# What does the helical face of a ribbon-helix-helix protein ask of a nanobody?

Target, a CopG-family ribbon-helix-helix protein from Rhizobiaceae (possibly one domain of it): MSRTGSTTTTTQRVVAHRERRRASGHVLVNVDLPGDLVEAIDRLKEAHGVRSRAPIIEEALRFYIEKQQGA
Binder, the starting nanobody: QVQLQESGGGLVQAGGSLRLSCAASGSLTNVIFLGWYRQAPGKQRELVAAIKSGGVLAYANSVKGRFTISRDNAANTVYLQMNSLKPEDTAVYYCNVRIIDDDEHVASYWGQGTQVTVSS

Structure prediction before any mutation:
């Protein structure tokens, strides 16, 4: 068995990227969302001039969770 | 980096009014949330009023109809107009600004707070 049987450089870069994300406190989450909700997220993304959905989703979740806890 | 300075707190009689200001230093780019929170001694900090993405306003039920949040983009300042004040509004009031930073993460900044005391 080979400890080097994994894809060498590509696999190593993916692992390093994930470790940097985890070091900053981020955890990858995969979800399927309704298309109309994603379209609304994309409109807000464009209004904020950003390229990713993540900050829109993060803020929405932060606000929802805060309201559930009674702030 | 963003630094926030609250002002306008003080001592006021019940039924009175105060206007809080939160001035931001530096360039505020890509703001996604502006809010006022308050914390009374021995209580958890609570959201009082907010301007969310798209200009959507939110208020705690205890302050609806009495408090108004607003923003002056040219002055880089957020306001909280507080009318018909009650003793239970006594707390330290904090300004919070959240922005989307260069890494497209949400970064949050807080002021040091301003005391509001409402005497009966």
């Amino acid at each position: 068995m080979s400890r080097t049987g994994s894809t060498t450089t590509t696999t190593q870069r993916v692992v390093a990227h994930r470790e940097r994300r985890r070091a900053s406190g981020h955890v990858l989450v995969n979800v399927d969302l309704p298309g109309d909700l994603v379209e609304a997220i994309d409109r807000l993304k464009e209004a904020h001039g950003v390229r990713s959905r993540a900050p829109i989703i993060e803020e929405a979740l932060r606000f929802y969770i805060e309201k559930q806890q009674g702030a | 980096q963003v630094q926030l300075q609250e002002s306008g707190g003080g001592l006021v009689q019940a039924g009175g009014s105060l206007r809080l200001s939160c001035a931001a230093s530096g360039s505020l780019t890509n703001v996604i949330f502006l809010g006022w929170y308050r914390q009374a001694p021995g209580k958890q900090r609570e959201l009082v009023a907010a301007i969310k993405s798209g200009g959507v306003l939110a208020y705690a039920n205890s302050v609806k109809g009495r408090f108004t949040i607003s923003r002056d983009n040219a002055a880089n300042t957020v306001y909280l107009q507080m009318n018909s004040l009650k003793p239970e509004d006594t707390a330290v009031y904090y300004c919070n600004v959240r922005i989307i930073d260069d890494d497209e993460h949400v970064a949050s900044y807080w002021g040091q707070g301003t005391q509001v005391t409402v005497s009966s």

Every structure and every binding outcome here is computed, not measured, so read each effect as a model's prediction.

Where does the nanobody sit? In the starting model it lies against target helices that offer His48, Pro55, Ile56, Glu58, Glu59, Phe63 and Glu66, with Val50, Arg51 and Ser52 on a nearby loop. It is a mixed surface: greasy spots, several acids and some basic residues. CDR1 of the binder covers His48, Ile56, Glu59 and Phe63. CDR2 lies largely over Phe63. CDR3 brings Arg98 to Glu59, and Ile100, Glu104 and Val106 to the region around Val50 and Pro55. Binder residues are numbered straight along the chain, not by an antibody scheme.

Each round changes the working design, which is the best one so far. At first, that is the starting nanobody.

## p.Ile32Thr with p.His105Arg

What happens when a greasy CDR1 residue becomes small and polar, while a CDR3 histidine becomes arginine?

Result: the pair is expected to be a weaker binder, and the working design stays as it is. Ile32 touches the target's His48, Ile56 and Glu59; Thr32 gains a hydrogen bond to Glu59 but loses Ile56. His105 hydrogen-bonds to the target's Arg21, and Arg105 does not. Like charges may keep those two arginines apart, though the round cannot say which change costs more.

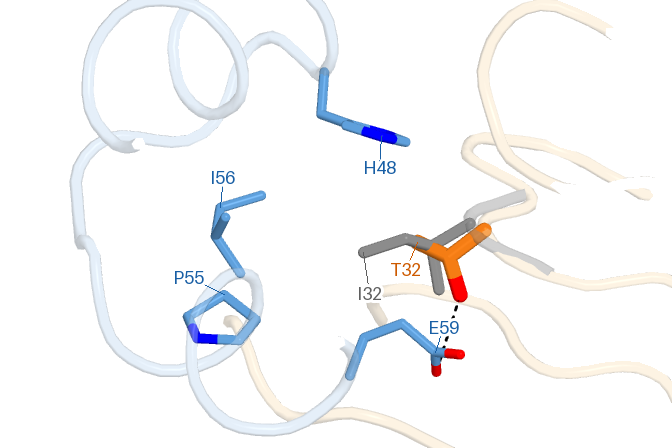
Close-up of p.Ile32Thr, with the old side chain gray, the new one orange, and the target's His48, Pro55, Ile56 and Glu59 blue. In every panel, a dashed line is a polar contact in that particular model; the discussion ignores those that don't recur across predictions.

## p.Ala58Val

CDR2 residue 58 faces the target's Phe63. Does a slightly larger greasy side chain matter there?

Result: computed binding stays about level, so the change is not carried forward. Ala58 rests against Phe63, and Val58 does the same. Both side chains are small and nonpolar, which probably explains why the model hardly separates them.

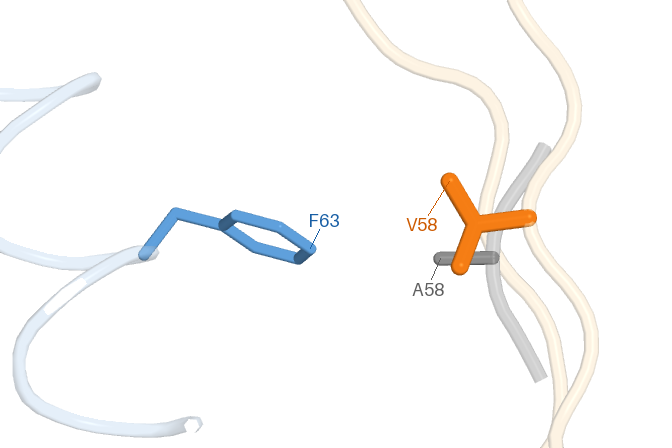
Close-up of p.Ala58Val beside the target's Phe63.

## p.Val31Thr

Valine and threonine are close in size, but threonine carries a hydroxyl. Does CDR1 position 31 register the difference?

Result: predicted affinity is about the same, and Val31 remains in the working design. Before and after the change, this residue only grazes the target's His48. With so little contact, the added polarity probably has little to act on.

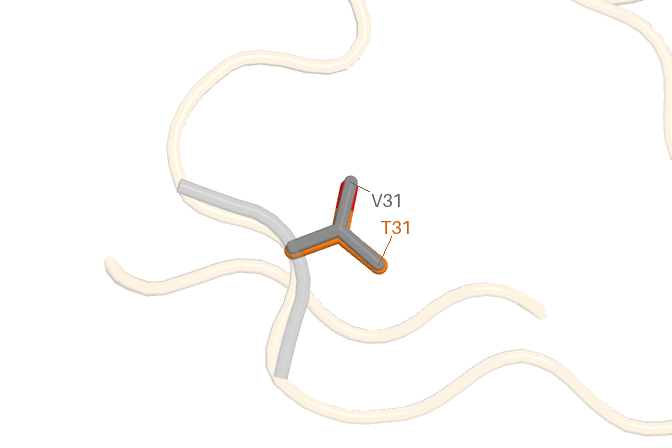
Close-up of p.Val31Thr, where no target residue is close enough to be drawn.

## p.Asn30Tyr with p.Ala58Val

Now a compact amide in CDR1 gives way to a large aromatic ring, alongside the valine already seen at position 58. What does the model make of the pair?

Result: it underperforms in silico by a large margin, and neither change is kept. Asn30 lies against the target's His48 and hydrogen-bonds to both its side chain and its backbone. The model finds no trustworthy placement for the double variant, so its new contacts cannot be read. Val58 alone was neutral, which points towards Tyr30; its bulk may not suit a spot where a small polar group fits.

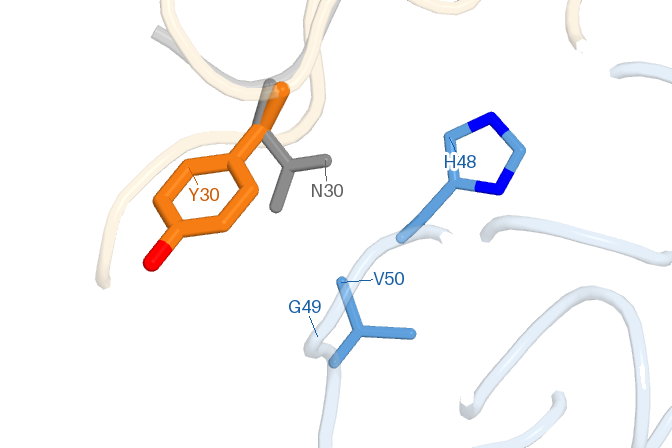
Close-up of p.Asn30Tyr with the target's His48, Gly49 and Val50.

## p.Ile100Gly

Glycine has no side chain beyond a hydrogen. How much does CDR3 position 100 depend on having one?

Result: computed binding goes down sharply, and Ile100 stays. In the working design, Ile100 nestles against the target's His48, Val50 and Pro55. With Gly100 the model no longer settles on a reliable arrangement. Losing the greasy side chain that covers these residues is a likely reason, and glycine may also make the loop more flexible.

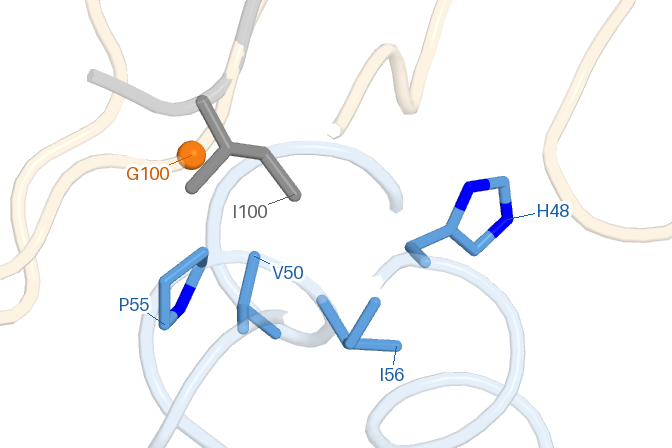
Close-up of p.Ile100Gly with the target's His48, Val50, Pro55 and Ile56.

## p.Glu104Tyr

Can an aromatic ring with a hydroxyl stand in for an acid in CDR3?

Result: the tyrosine variant is expected to reduce affinity, so Glu104 is retained. Glu104 hydrogen-bonds to the backbone of the target's Arg51 and Ser52 and to the side chain of Ser52, while touching Val50, Arg51 and Pro55. Tyr104 still covers Val50 and Pro55, touches Ser52, and forms a hydrogen bond to Arg51, but the acid's backbone bonds are gone. Contact area apparently does not replace the charged, hydrogen-bonding group.

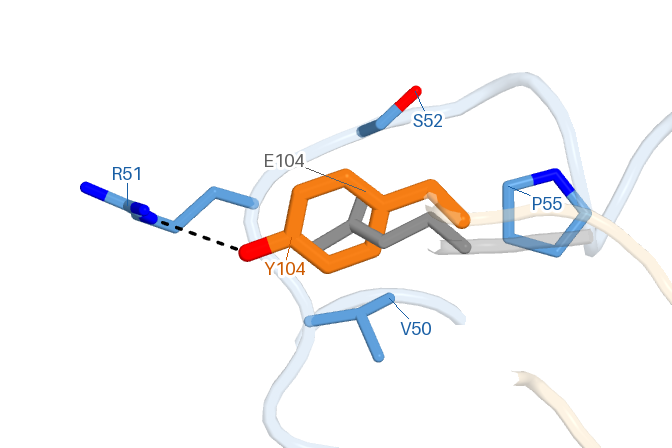
Close-up of p.Glu104Tyr with the target's Val50, Arg51, Ser52 and Pro55.

## p.Val31Ile with p.Ile32Leu

Here two neighbouring CDR1 residues swap one greasy shape for another. Is shape alone enough to shift the prediction?

Result: there is no clear movement in computed binding, and neither change is adopted. Residue 31 still only skims the target's His48. Ile32 reaches His48, Ile56 and Glu59, whereas Leu32 keeps only Glu59. Elsewhere, the binder's Phe33 loses Glu59, and His105 moves its contact from the target's His26 to Arg21. These shifts do not explain the level result, and the two changes could be masking each other.

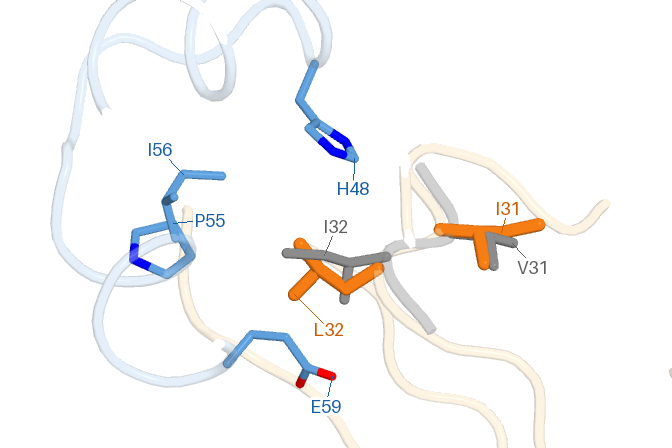
Close-up of p.Val31Ile and p.Ile32Leu with the target's His48, Pro55, Ile56 and Glu59.

## p.Ile32Phe with p.Glu104Trp

What if aromatic rings go in at both CDR1 position 32 and CDR3 position 104?

Result: the double variant is predicted to be a far weaker binder, and the working design is unchanged. It gives up Ile32's contacts with the target's His48, Ile56 and Glu59, and Glu104's hydrogen bonds to Arg51 and Ser52. No dependable pose replaces them. Tryptophan cannot supply the acid's negative charge, which may contribute, but the round does not separate the two changes.

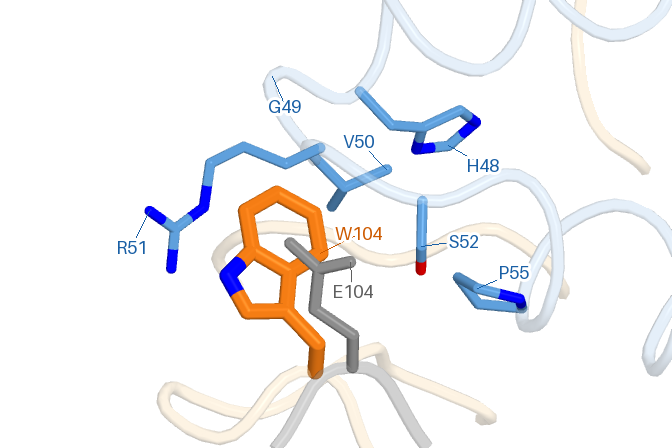
Close-up of p.Glu104Trp, laid onto the earlier design's pose, with the target's His48, Gly49, Val50, Arg51, Ser52 and Pro55.

## p.Arg98Lys with p.Glu104Ala

One change keeps a positive charge in CDR3; the other removes a negative one. How does the pair fare?

Result: predicted affinity is much lower, and both original residues stay. Arg98 forms a salt bridge with the target's Glu59, while Glu104 holds the loop at Arg51 and Ser52. The variant has no pose worth trusting. Alanine cannot make Glu104's side-chain hydrogen bonds, a plausible part of the loss, but Lys98 may share the blame.

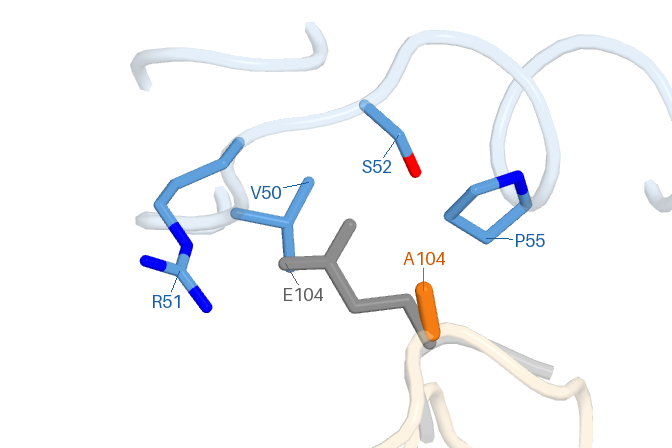
Close-up of p.Glu104Ala, laid onto the earlier design's pose, with the target's Val50, Arg51, Ser52 and Pro55.

## p.Phe33Lys with p.Ala58Val

Phe33 in CDR1 is near target acids as well as a greasy ring. Would a lysine find a partner there, with Val58 alongside?

Result: the pair falls far behind the working design in silico and is set aside. Phe33 lies against the target's Glu59 and Phe63. Despite the acid nearby, the model offers no secure placement with Lys33. Since Val58 was neutral by itself, suspicion falls on the lysine: a charged chain is probably a poor replacement for a greasy one beside Phe63.

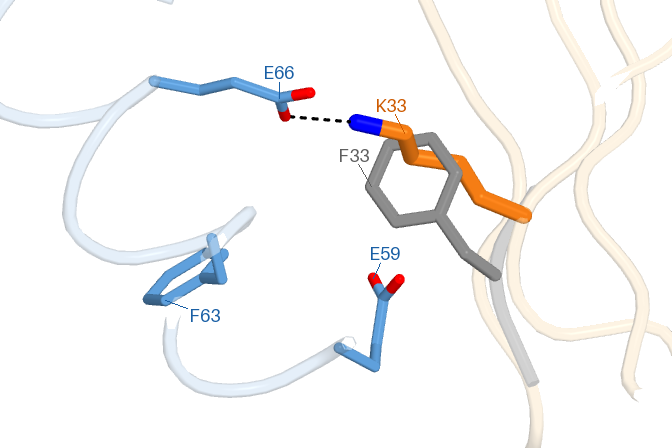
Close-up of p.Phe33Lys with the target's Glu59, Phe63 and Glu66.

## p.Lys52Arg

Both side chains are long and positively charged. Does CDR2 position 52 prefer one over the other?

Result: computed binding barely distinguishes them, so Lys52 stays. Lys52 rests against the target's Phe63, and so does Arg52. Charge and reach are similar, which fits the flat outcome.

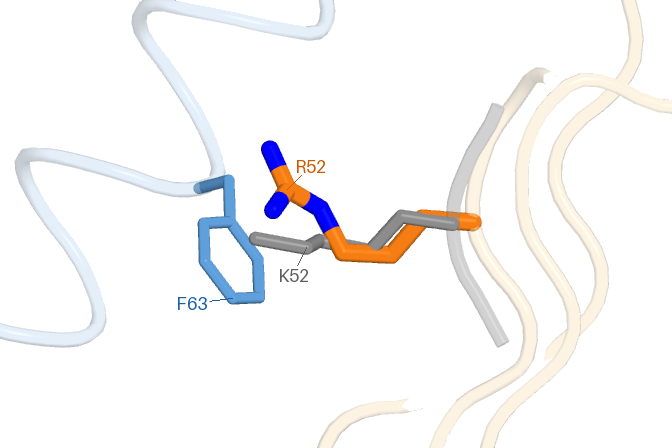
Close-up of p.Lys52Arg beside the target's Phe63.

## p.Val106Arg

Val106, in CDR3, sits close to an acid on the target. Could an arginine make use of it?

Result: the arginine variant is expected to be a much weaker binder, and Val106 is kept. The valine touches the target's Pro55 and Glu58. Opposite charge might have favored Arg106 near Glu58, yet the model reaches no convincing pose. A long, charged chain may simply be a poor fit where a compact, greasy one sits against proline.

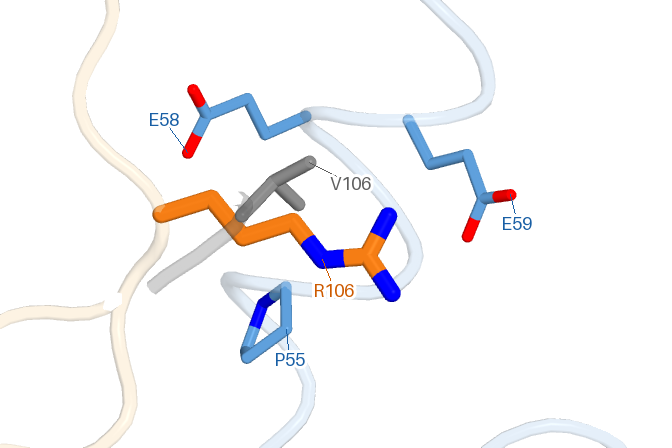
Close-up of p.Val106Arg with the target's Pro55, Glu58 and Glu59.

## p.Phe33Leu with p.Lys52Gln

This round trims an aromatic ring to a smaller greasy chain in CDR1 and removes a positive charge in CDR2. What does the combination do?

Result: computed binding goes up, and both changes enter the working design. Leu33 keeps Phe33's contacts with the target's Glu59 and Phe63, and Gln52 still touches Phe63. Nearby, the binder's Leu47 now reaches Lys67 and its Ala50 reaches Phe63, although its Lys64 comes near Lys67, a like charge. His105 loses the target's His26. Dropping the charge at position 52 may ease the fit beside Phe63, but credit cannot be divided between the two changes.

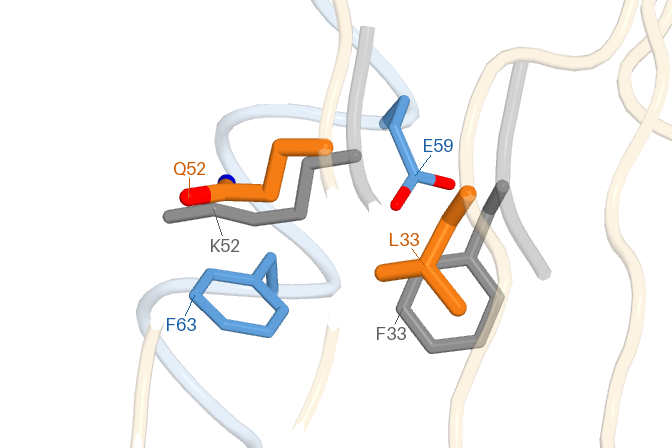
Close-up of p.Phe33Leu and p.Lys52Gln with the target's Glu59 and Phe63.

## p.Ile32Leu

Leu32 returns, this time alone and in a design that already carries Leu33 and Gln52. Does the new setting alter the answer?

Result: it outperforms the working design in silico, so Leu32 joins Leu33 and Gln52. The contacts do not make the reason obvious. Ile32 touches the target's His48, Ile56 and Glu59; Leu32 keeps only Glu59. In CDR3, Glu104 gains contact with Ser52 but loses its side-chain hydrogen bond there, and His105 now also lies against Arg21. Ala50 lets go of Phe63. The gain is a prediction without a clear structural cause.

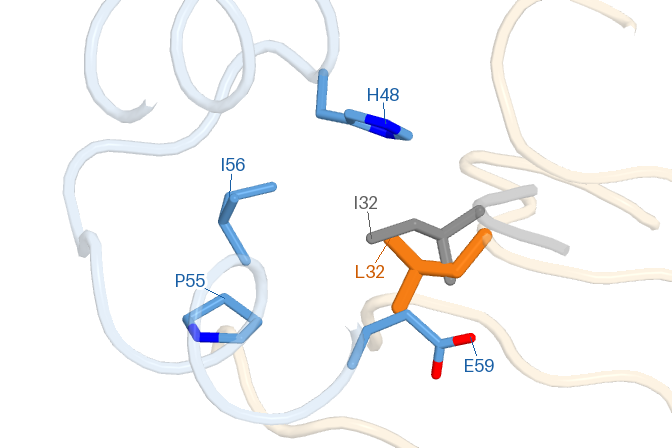
Close-up of p.Ile32Leu with the target's His48, Pro55, Ile56 and Glu59.

## p.Gln52Gly with p.Ile100Asn

One change strips the side chain from CDR2 position 52; the other puts a polar amide at CDR3 position 100. Can the interface absorb both?

Result: predicted affinity drops heavily, and the working design keeps Gln52 and Ile100. Gln52 covers the target's Phe63, while Ile100 covers His48, Val50 and Pro55. The model has no firm pose for the variant. A polar Asn100 is probably ill suited to Val50 and Pro55, but the loss of Gln52's side chain may also count.

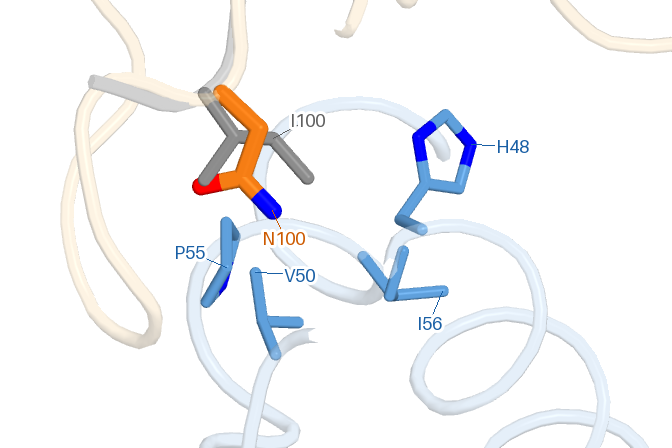
Close-up of p.Ile100Asn, laid onto the earlier design's pose, with the target's His48, Val50, Pro55 and Ile56.

## p.Val31Ala

Position 31 has accepted similar-sized replacements. What about a smaller one?

Result: the alanine variant is predicted to bind less well, and Val31 stays. Direct contacts offer little explanation, as both residues only brush the target's His48. Asn30 even gains a hydrogen bond from its backbone to His48, and Glu104 regains one to Ser52 while losing other contact with it. Perhaps valine's extra bulk helps support CDR1, but the contacts do not show that.

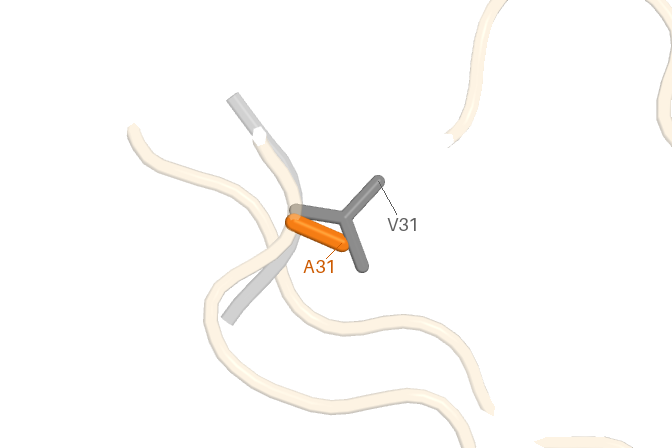
Close-up of p.Val31Ala, where no target residue is close enough to be drawn.

## p.Val31Ile

And if the same position grows slightly instead?

Result: the model sees no real difference, so Val31 is retained. Ile31, like Val31, has only a marginal contact with the target's His48. Two greasy, branched side chains at the edge of the interface probably look much alike here.

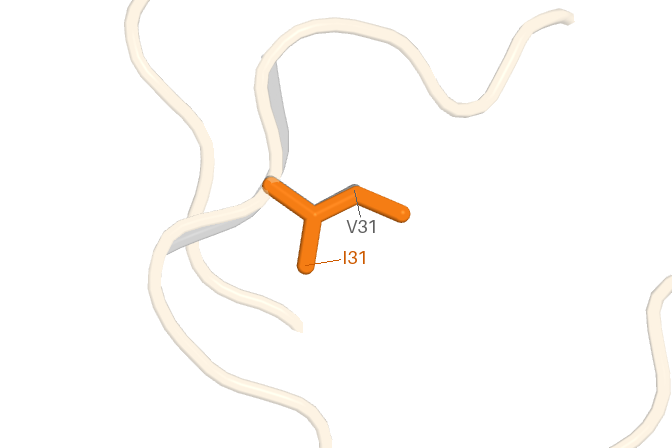
Close-up of p.Val31Ile, where no target residue is close enough to be drawn.

## p.Leu32Trp

Leu32 touches the target from CDR1. Would a much larger aromatic residue do more?

Result: computed binding falls steeply, and Leu32 remains. Leu32 lies against the target's Glu59; with Trp32, the model gives no pose firm enough to interpret. Tryptophan's size is the likeliest problem, since smaller greasy residues are accommodated at this position.

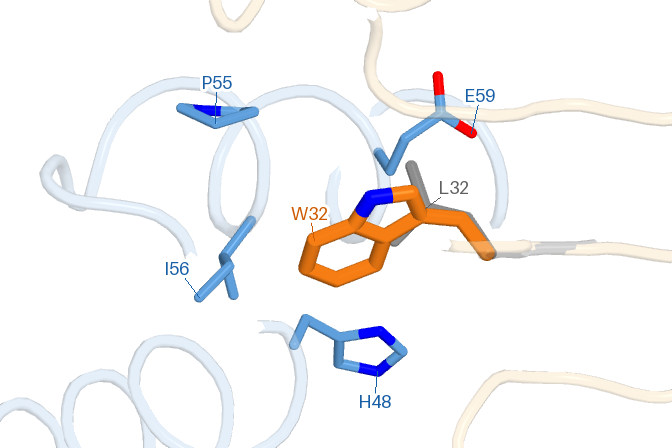
Close-up of p.Leu32Trp with the target's His48, Pro55, Ile56 and Glu59.

## The design that stands at the end

The best design carries p.Ile32Leu, p.Phe33Leu and p.Lys52Gln. It is predicted to be a far stronger binder than the starting nanobody, with moderate confidence in its modelled interface.

Final design: QVQLQESGGGLVQAGGSLRLSCAASGSLTNVLLLGWYRQAPGKQRELVAAIQSGGVLAYANSVKGRFTISRDNAANTVYLQMNSLKPEDTAVYYCNVRIIDDDEHVASYWGQGTQVTVSS

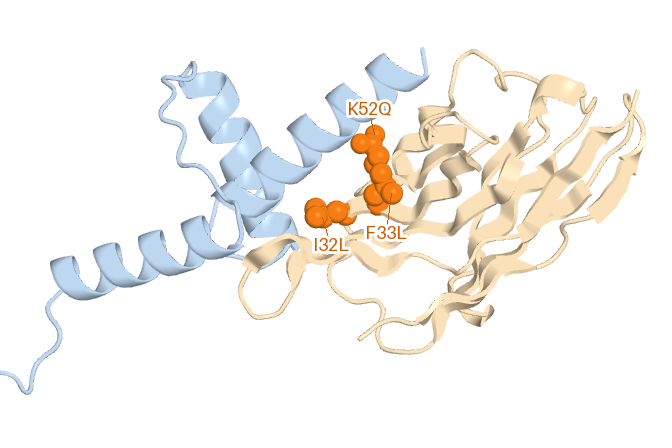
The whole final complex, with the target pale blue, the binder pale orange, and the side chains that differ from the start shown as orange spheres.

## What this target wants from a binder

Which positions carry the interface? In CDR3, the predictions favor a greasy Ile100 against the target's His48, Val50 and Pro55, and a compact, greasy Val106 by Pro55 and Glu58. They favor an acid at 104, whose side chain hydrogen-bonds to the backbone of Arg51 and Ser52; tyrosine alone is worse, and the tryptophan and alanine variants fail in company. Arg98 is worth keeping for its modelled salt bridges to Glu59 and Glu66, though lysine was never tested there alone.

In CDR1, the predictions favor a small polar Asn30 for His48, and medium-sized greasy residues at 32 and 33. Leucine at 32 helps only in the later setting, and leucine at 33 arrives together with Gln52, so its own share is unknown. Position 31 accepts valine, isoleucine or threonine, but alanine looks worse.

In CDR2, position 52 treats lysine and arginine alike, and neutral glutamine belongs to a winning pair. Small greasy residues suit position 58 beside Phe63.

What should a designer avoid? The predictions speak most clearly against tryptophan at 32, glycine at 100 and arginine at 106. They also advise caution with a large ring at 30 or a lysine at 33. For this face, matching size and polarity to each spot appears to matter more than adding bulk or charge.